Designing an antibody Fv against a bacterial KTSC domain-containing protein

The target is a bacterial KTSC domain-containing protein: MRRKPVNSASVRSIGWQDGTLEVEFVSGDVYQYFEVSEFTYAALVRSDSIGRFINTRIKPHHDFKEV

The starting Fv, numbered sequentially along each chain: VH: QVHLQQSGAELLRPGTSVKMSCKASGYTDDIYSMGWTKQRPGHGLEWIGDIFPEVGLGNYNEKFKGKATLTADKSSSTAYMQFSSLTSEDSAIYYCARDSEEYKTGTNMDYWGQGTSVTVSS VL: DIILTQDELSNPVTSGESVSISCRSSKSLLNSIGKNYLNWFLQRPGQSPQLLIYLASNRFSGVSDRFSGSGSGTDFTLEISRVKAEDVGVYYCQQSINDLLTFGGGTKLEIK

A model of the two together, with the target as the first chain:
Amino acid sequence: MRRKPVNSASVRSIGWQDGTLEVEFVSGDVYQYFEVSEFTYAALVRSDSIGRFINTRIKPHHDFKEV
Amino acid sequence: QVHLQQSGAELLRPGTSVKMSCKASGYTDDIYSMGWTKQRPGHGLEWIGDIFPEVGLGNYNEKFKGKATLTADKSSSTAYMQFSSLTSEDSAIYYCARDSEEYKTGTNMDYWGQGTSVTVSS
Amino acid sequence: DIILTQDELSNPVTSGESVSISCRSSKSLLNSIGKNYLNWFLQRPGQSPQLLIYLASNRFSGVSDRFSGSGSGTDFTLEISRVKAEDVGVYYCQQSINDLLTFGGGTKLEIK
């Protein structure tokens, strides 16, 4: 999945395709979060803190896997 | 004990506007989406749109673009919906709904407010 | 753009019987990871809608095990066993597979 870099202390890059959000953390770990709407992704991209949005809105609400 | 409290009933004249509110309480998260629906008497449920209050970003059913405006005040945990150019077809009950903090339901309509009745007099 | 069609129940239901409510979608609600984005709501007379079933088959918090959902793709069913007076109301299906949410027209349940 294509990702774009972000300005975050914990997240290096994010991408979205067909309802799947892909997140590269600064640790090098890559996770996919499922059932993330395009609208939710647009809100994430616009958020003041991408890391906090992921920890607060994405992780608690979406199934995921490490890739 | 999550709760969505909506503003009271409105009686309005055609051609005016109305702004109704939905206040959330009992939630720990301030990053969520709030959905809005319309139900005319004797009709089913119709989705209007969603808003992320944290960023002020709204997503609208095409039918309601230019008619409905979704806003929010995140400091008071209150979402708003404004309807413009009211007609008798806008007479309905309007509901807000929000996702659960505990369940991965795939929708944002886990919990619903009590509804705001809008009547547009002829 | 996704149309959900719900059939009417032809007659009031006898208390204690089982009933099935159908929902058909104009497009598949099955996503690439195998989840069906179809939800069921109950609206009792004079009340707000309440979530019953999410992702086709999962009961929401506090929902009786008399309610069960099934189906995949375009055809879905809500089953209500041992129907009680408190089950009276209108049942709506809703799709949430994309950003443009839609509801079915509703199925009214009455008890004779």
């Amino acid at each position: 999945m294509r990702r774009k870099p972000v300005n975050s202390a914990s997240v290096r890059s994010i991408g979205w395709q067909d309802g799947t959000l892909e997140v590269e953390f600064v640790s090098g770990d890559v996770y996919q979060y499922f059932e993330v709407s395009e609208f939710t992704y647009a809100a994430l991209v616009r958020s003041d803190s991408i890391g906090r949005f992921i920890n607060t809105r994405i992780k608690p609400h979406h199934d995921f896997k490490e890739v | 004990q999550v709760h969505l409290q909506q503003s009271g009933a409105e009686l309005l004249r055609p051609g005016t506007s109305v702004k109704m509110s939905c206040k959330a309480s009992g939630y720990t998260d301030d990053i969520y989406s709030m959905g809005w629906t319309k139900q005319r008497p004797g009709h089913g449920l119709e989705w209007i749109g969603d808003i992320f209050p944290e960023v002020g970003l709204g997503n609208y059913n095409e039918k309601f673009k230019g008619k409905a405006t979704l806003t929010a005040d995140k400091s008071s945990s209150t979402a708003y919906m404004q309807f413009s150019s009211l007609t008798s077809e806008d007479s309905a009950i309007y509901y807000c709904a929000r996702d659960s903090e505990e369940y991965k339901t795939g929708t944002n309509m886990d919990y619903w407010g009590q509804g705001t009745s809008v009547t547009v007099s002829s | 753009d996704i149309i959900l069609t719900q059939d009417e129940l032809s007659n009031p239901v006898t208390s204690g019987e089982s009933v099935s409510i159908s929902c058909r979608s104009s497009k598949s609600l099955l996503n690439s990871i195998g989840k069906n984005y179809l939800n069921w709501f109950l609206q009792r007379p004079g009340q707000s809608p309440q979530l019953l079933i999410y992702l086709a088959s999962n009961r929401f918090s506090g929902v009786s095990d008399r309610f069960s959902g099934s189906g995949s793709g375009t055809d879905f069913t809500l089953e209500i066993s041992r129907v009680k007076a408190e089950d009276v109301g209108v049942y709506y299906c809703q799709q949430s597979i994309n950003d443009l949410l839609t509801f079915g027209g509703g199925t009214k349940l009455e008890i004779k």

All structures and binding outcomes here are computational predictions, a model's informed guesses rather than measured results.

We begin with three VH substitutions: I to E at position 31, V to E at 55 and L to I at 57. According to the structural model, they greatly decrease binding. VH I31 lies against target R52, F53 and T56, while VH V55 and L57 cover target A43 and R46. The variant cannot be placed reliably, perhaps because two charges now occupy sites suited to greasy side chains.

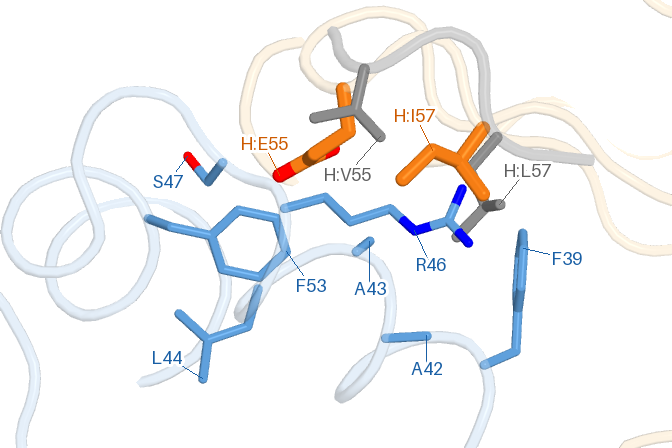
VH L to I at 57 and V to E at 55, overlaid on the earlier pose near target F39, A43 and R46, with old side chains gray, new ones orange and target residues blue. Only one of the repeated predictions is pictured each time, with dashes for its possible hydrogen bonds; the text follows the consensus of the predictions, so the two can differ.

Next come VH I to T at position 31, VH F to N at 52 and VL Y to F at 37. The predicted verdict is a major setback. VH F52 sits among target F39, T40, A43, F53 and R57, and VL Y37 touches target E35. No dependable complex emerges. Both VH replacements are smaller and more polar, so they plausibly leave the target's aromatic patch poorly covered.

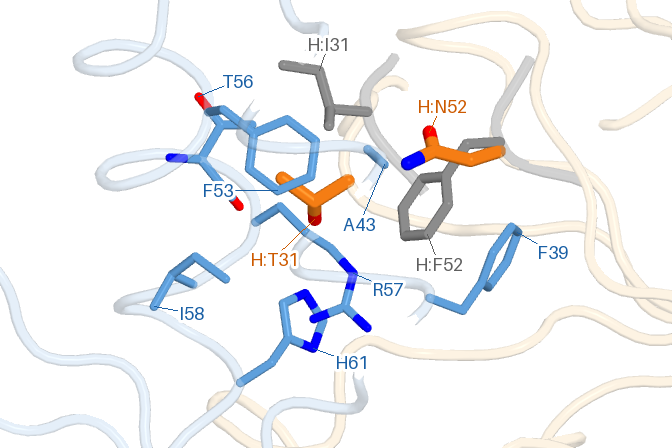
VH F to N at 52 and I to T at 31, overlaid on the earlier pose near target F39, F53 and T56.

Now we look at VH F to W at position 52, L to G at 57 and T to S at 105, with VL I to L at 33. The prediction is reduced binding. The pose becomes uncertain, but glycine would remove the side chain that VH L57 lays across target F39, A42, A43 and R46, a likely cost. VH T105 has no steady contact to lose, and VL I33 rests on target F34.

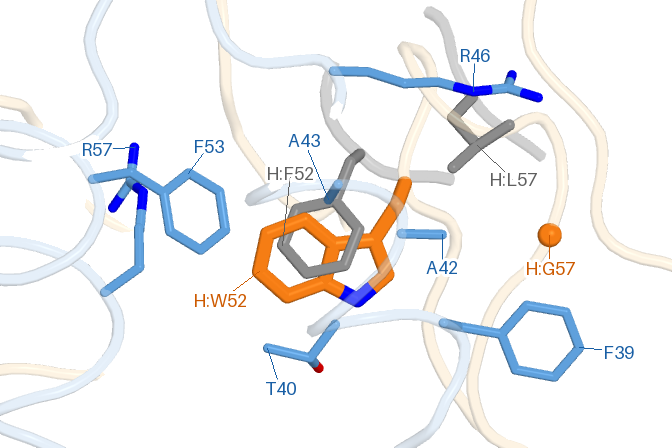
VH F to W at 52 and L to G at 57, with target F39, A43, R46 and F53.

What VH I to Q at position 51 and G to K at 58 produce is much weaker predicted binding. Both original residues only graze target F39, so contacts explain little, and the variant has no reliable pose. The substitutions may distort CDR-H2, the loop presenting VH F52 and L57.

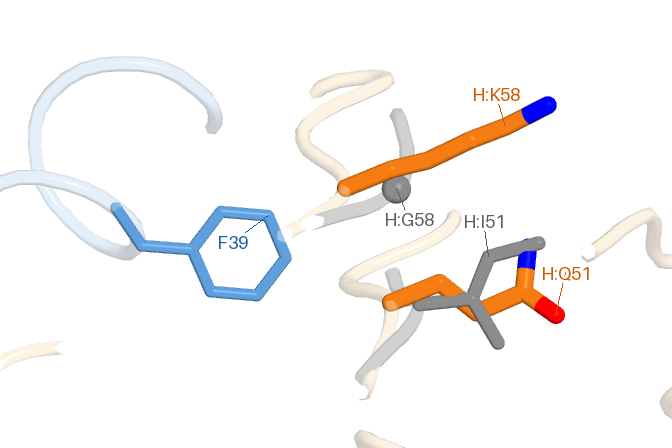
VH I to Q at 51 and G to K at 58, overlaid on the earlier pose beside target F39.

The next step combines VH I to G at position 31, VH S to P at 100 and VL D to G at 99. The model has binding falling sharply. VL D99 hydrogen-bonds to target S37 and the backbone of target F39, which a glycine cannot reproduce. VH I31's packing would go too, and proline constrains CDR-H3 near target H61. With the pose unresolved, any of these could be responsible.

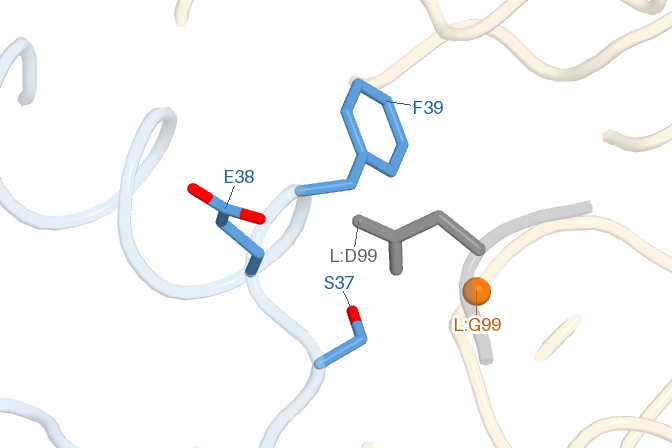
VL D to G at 99, overlaid on the earlier pose near target S37, E38 and F39.

Still from the starting design, we take VH Y to P at position 103, with VL I to L at 33, K to R at 35 and Y to F at 37. In sum, a large predicted improvement. VL K35 forms a salt bridge with target D63, whereas arginine, with its broader charged head, bridges both D63 and E35. VL L33 extends its packing from target F34 to E35, and VL F37 keeps touching target E35. VH 103 gives up a faint contact with target H61. Fuller engagement of E35 is a plausible explanation, though no substitution is isolated. This becomes the working design.

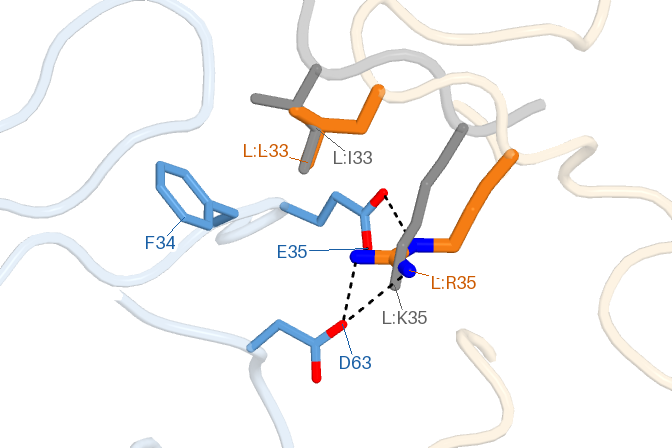
VL I to L at 33 and K to R at 35, with target F34, E35 and D63.

Here we examine VH F to W at position 52 and D to A at 110. The model calls for enhanced binding. VH W52 meets the same target residues as the phenylalanine, and its larger ring may fill the space between target F39 and F53 better. VH 110 has no steady contact either way, though it could act indirectly. Tryptophan's earlier poor showing may therefore reflect its companions or the different background. Both substitutions join the working design.

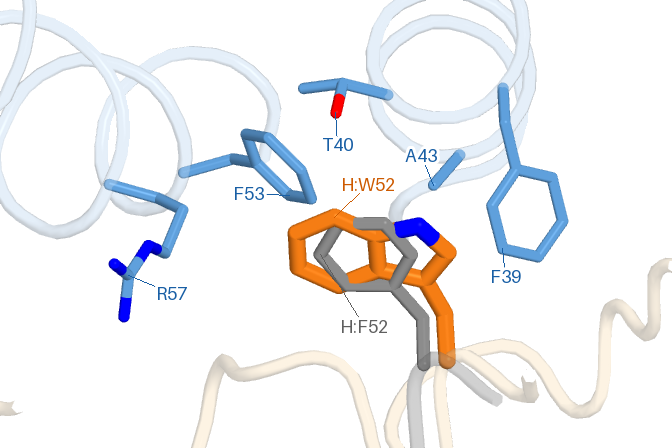
VH F to W at 52, with target F39, T40, A43, F53 and R57.

From VH I to L at position 31, L to K at 57 and N to Y at 59, plus VL D to Y at 99, we get far weaker predicted binding. VH L57, VH N59 and VL D99 all touch target F39. The variant lacks a trustworthy pose, but a charge and two bulky rings could crowd that site while sacrificing the aspartate's hydrogen bonds. We cannot judge leucine at VH 31 separately.

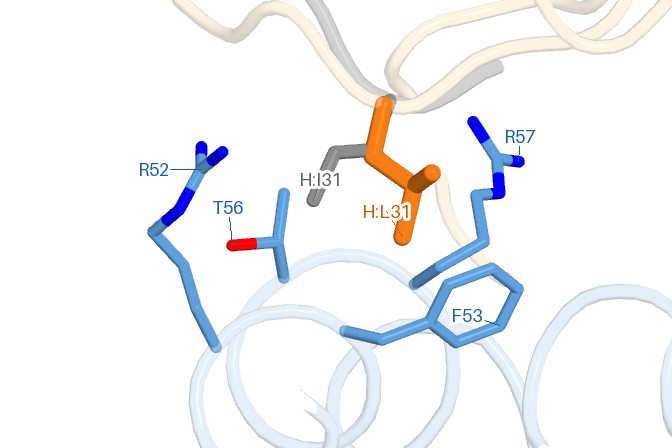
VH I to L at 31, overlaid on the earlier pose near target R52, F53, T56 and R57.

We turn to VH D to G at position 50, L to F at 57 and E to I at 101, with VL R to V at 35. According to the model, binding drops steeply. Here we can inspect the complex. VL V35 still touches target E35 but loses the salt bridges to E35 and D63. VH G50 hardly reaches target F39, on which the aspartate packs. VH F57 keeps the leucine's partners, and VH 101 still only brushes target H61. Other contacts shift, with VH E54 gaining a bridge to target R52 and VH K74 losing one to target D48. The missing VL charge is a reasonable suspect.

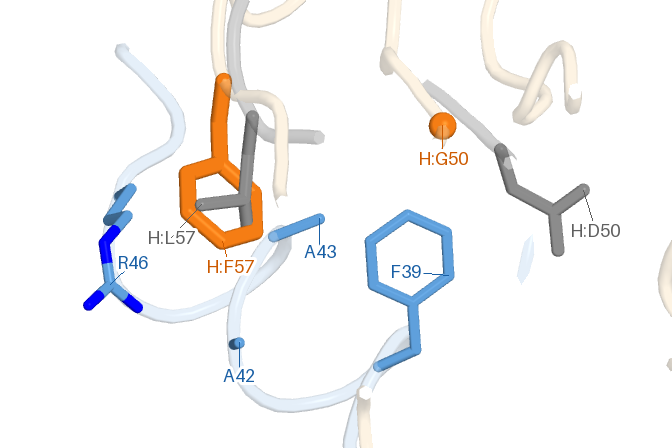
VH L to F at 57 and D to G at 50, with target F39, A42, A43 and R46.

Consider VH D to N at position 29, G to L at 58 and D to N at 99, with VL F to W at 37. The computed result is a severe setback. VH D29 rests on target T56, and VH D99 forms a salt bridge with target R57 that neutral asparagine cannot make. Added bulk beside target F39 and E35 may also hurt, but the model offers no firm placement to check.

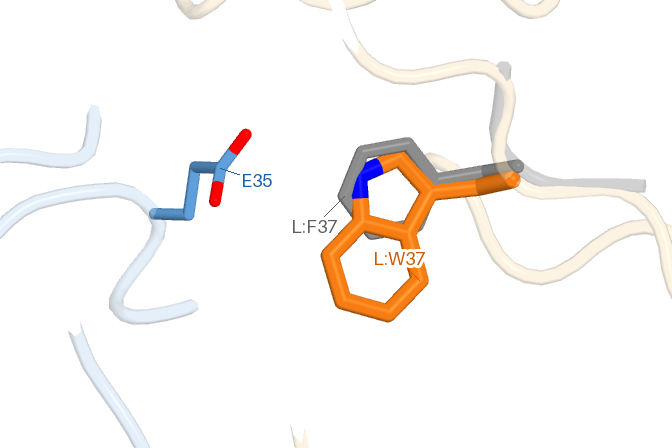
VL F to W at 37, overlaid on the earlier pose beside target E35.

Now take VH W to L at position 52 and S to A at 100. The predicted call is greatly reduced binding, with no settled pose. VH S100 only skims target R57 and H61, so suspicion falls on the lost ring. Leucine is hydrophobic, but may be too small to span target F39 and F53, which would also fit the result with asparagine.

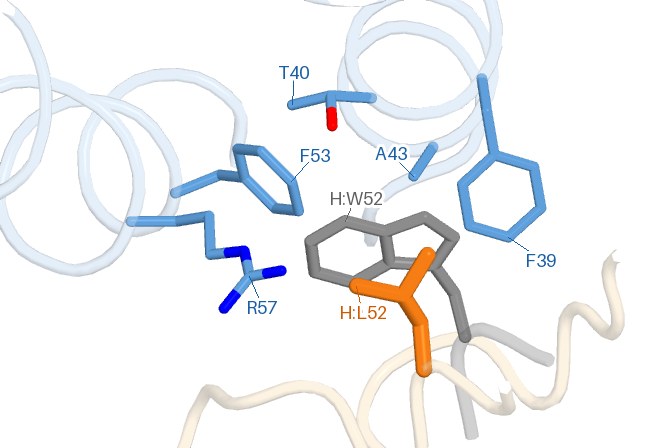
VH W to L at 52, with target F39, T40, A43, F53 and R57.

What VH K to Y at position 104 and VL F to S at 37 yield is much weaker modelled binding. VH K104 lies against target H61 and pairs with target D63. Tyrosine lacks that charge, and serine offers little to pack on target E35. Both losses are plausible causes, although the variant's position is uncertain.

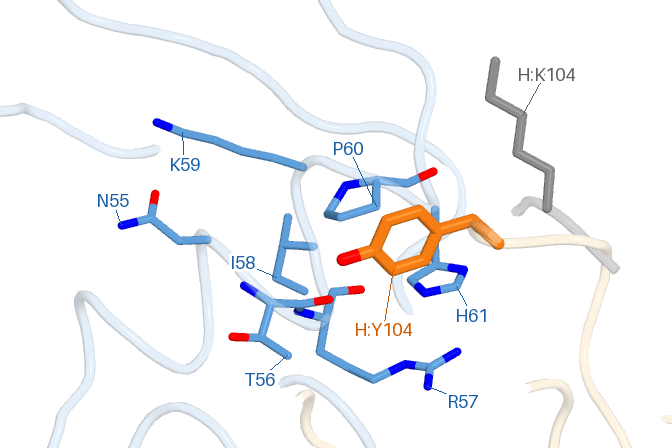
VH K to Y at 104, overlaid on the earlier pose near target K59, P60 and H61.

We move to VH Y to D at position 32 and VL D to Y at 99. The model predicts a large decrease in binding and cannot settle on a complex. VH Y32 makes only glancing contact with target R57, while VL D99 holds target S37 and F39. Every variant replacing this aspartate fares badly, suggesting that its hydrogen bonds matter, though it never changes alone.

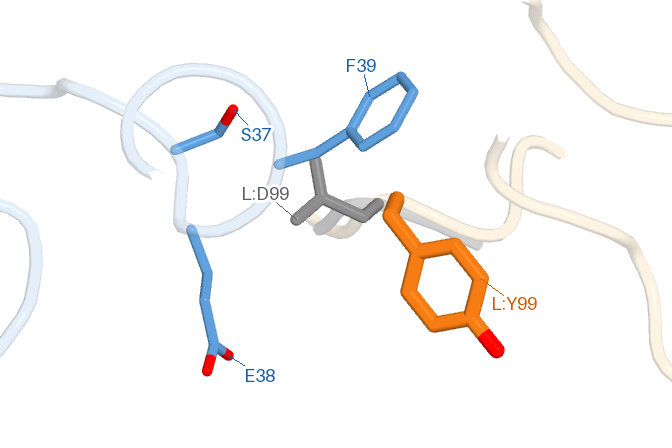
VL D to Y at 99, overlaid on the earlier pose near target S37, E38 and F39.

Then come VH D to G at position 29, D to N at 30 and D to W at 50. The forecast amounts to a heavy setback. VH 29 loses its packing on target T56, and VH 30 loses its salt bridge to target R52. VH W50 still packs on target F39. Elsewhere VH I31 leaves target R57 and VH K104 leaves target H61, while VH E54 picks up target R52. Removing acids from CDR-H1 probably suits this arginine-bearing helix poorly.

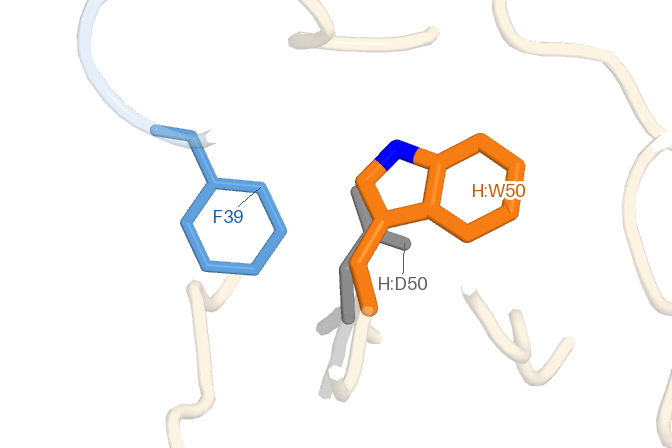
VH D to W at 50, beside target F39.

We look now at VL N to T at position 31, F to R at 37 and N to T at 98. The prediction is enhanced binding. VL T31 keeps the asparagine's hydrogen bond to target E35 and adds packing. VL R37 turns a simple contact with that glutamate into a salt bridge. VL 98 has no steady contact before or after, and VH K104 gains a backbone hydrogen bond with target P60. Better complementarity around target E35 is the likely reason, and all three substitutions are kept.

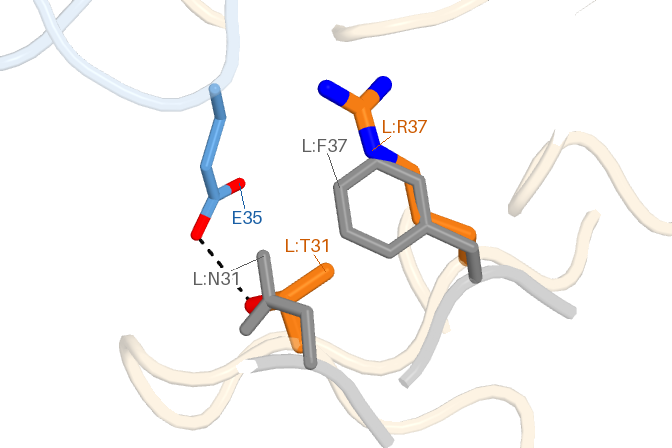
VL N to T at 31 and F to R at 37, beside target E35.

That working design is the best overall, with a confidently modelled interface and predicted binding far above the start: VH: QVHLQQSGAELLRPGTSVKMSCKASGYTDDIYSMGWTKQRPGHGLEWIGDIWPEVGLGNYNEKFKGKATLTADKSSSTAYMQFSSLTSEDSAIYYCARDSEEPKTGTNMAYWGQGTSVTVSS VL: DIILTQDELSNPVTSGESVSISCRSSKSLLTSLGRNRLNWFLQRPGQSPQLLIYLASNRFSGVSDRFSGSGSGTDFTLEISRVKAEDVGVYYCQQSITDLLTFGGGTKLEIK

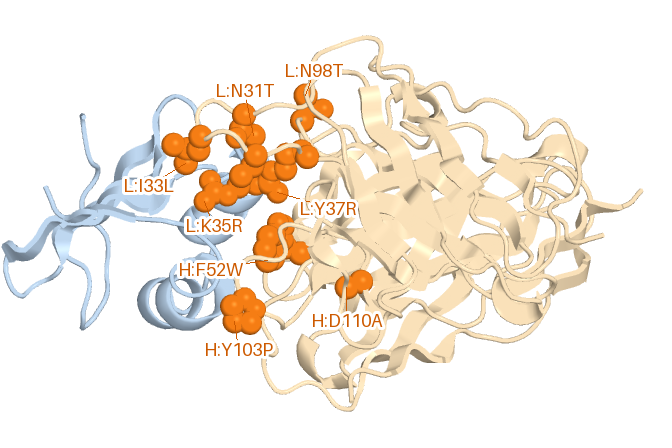
The whole final complex, with the target pale blue, the binder pale orange and side chains that differ from the start as orange spheres.

So what does this target want? The predictions favor hydrophobic cover for its helical face around F39, A43 and F53: a large aromatic at VH 52, tryptophan in the best design, flanked by VH I31, V55 and L57. They favor acids at VH 29, 30 and 99, facing target R52 and R57, and VL D99 to hydrogen-bond with target S37 and the F39 backbone. Target E35 and D63 call for positive charge from VL R35, VL R37 and VH K104, with VL T31 and L33 packing alongside.

The predictions discourage shrinking or charging the hydrophobic positions, neutralizing the salt-bridge partners, crowding target F39 and disturbing VH I51 and G58. Because substitutions always come in groups, these preferences are firmer for whole patches than for any single residue.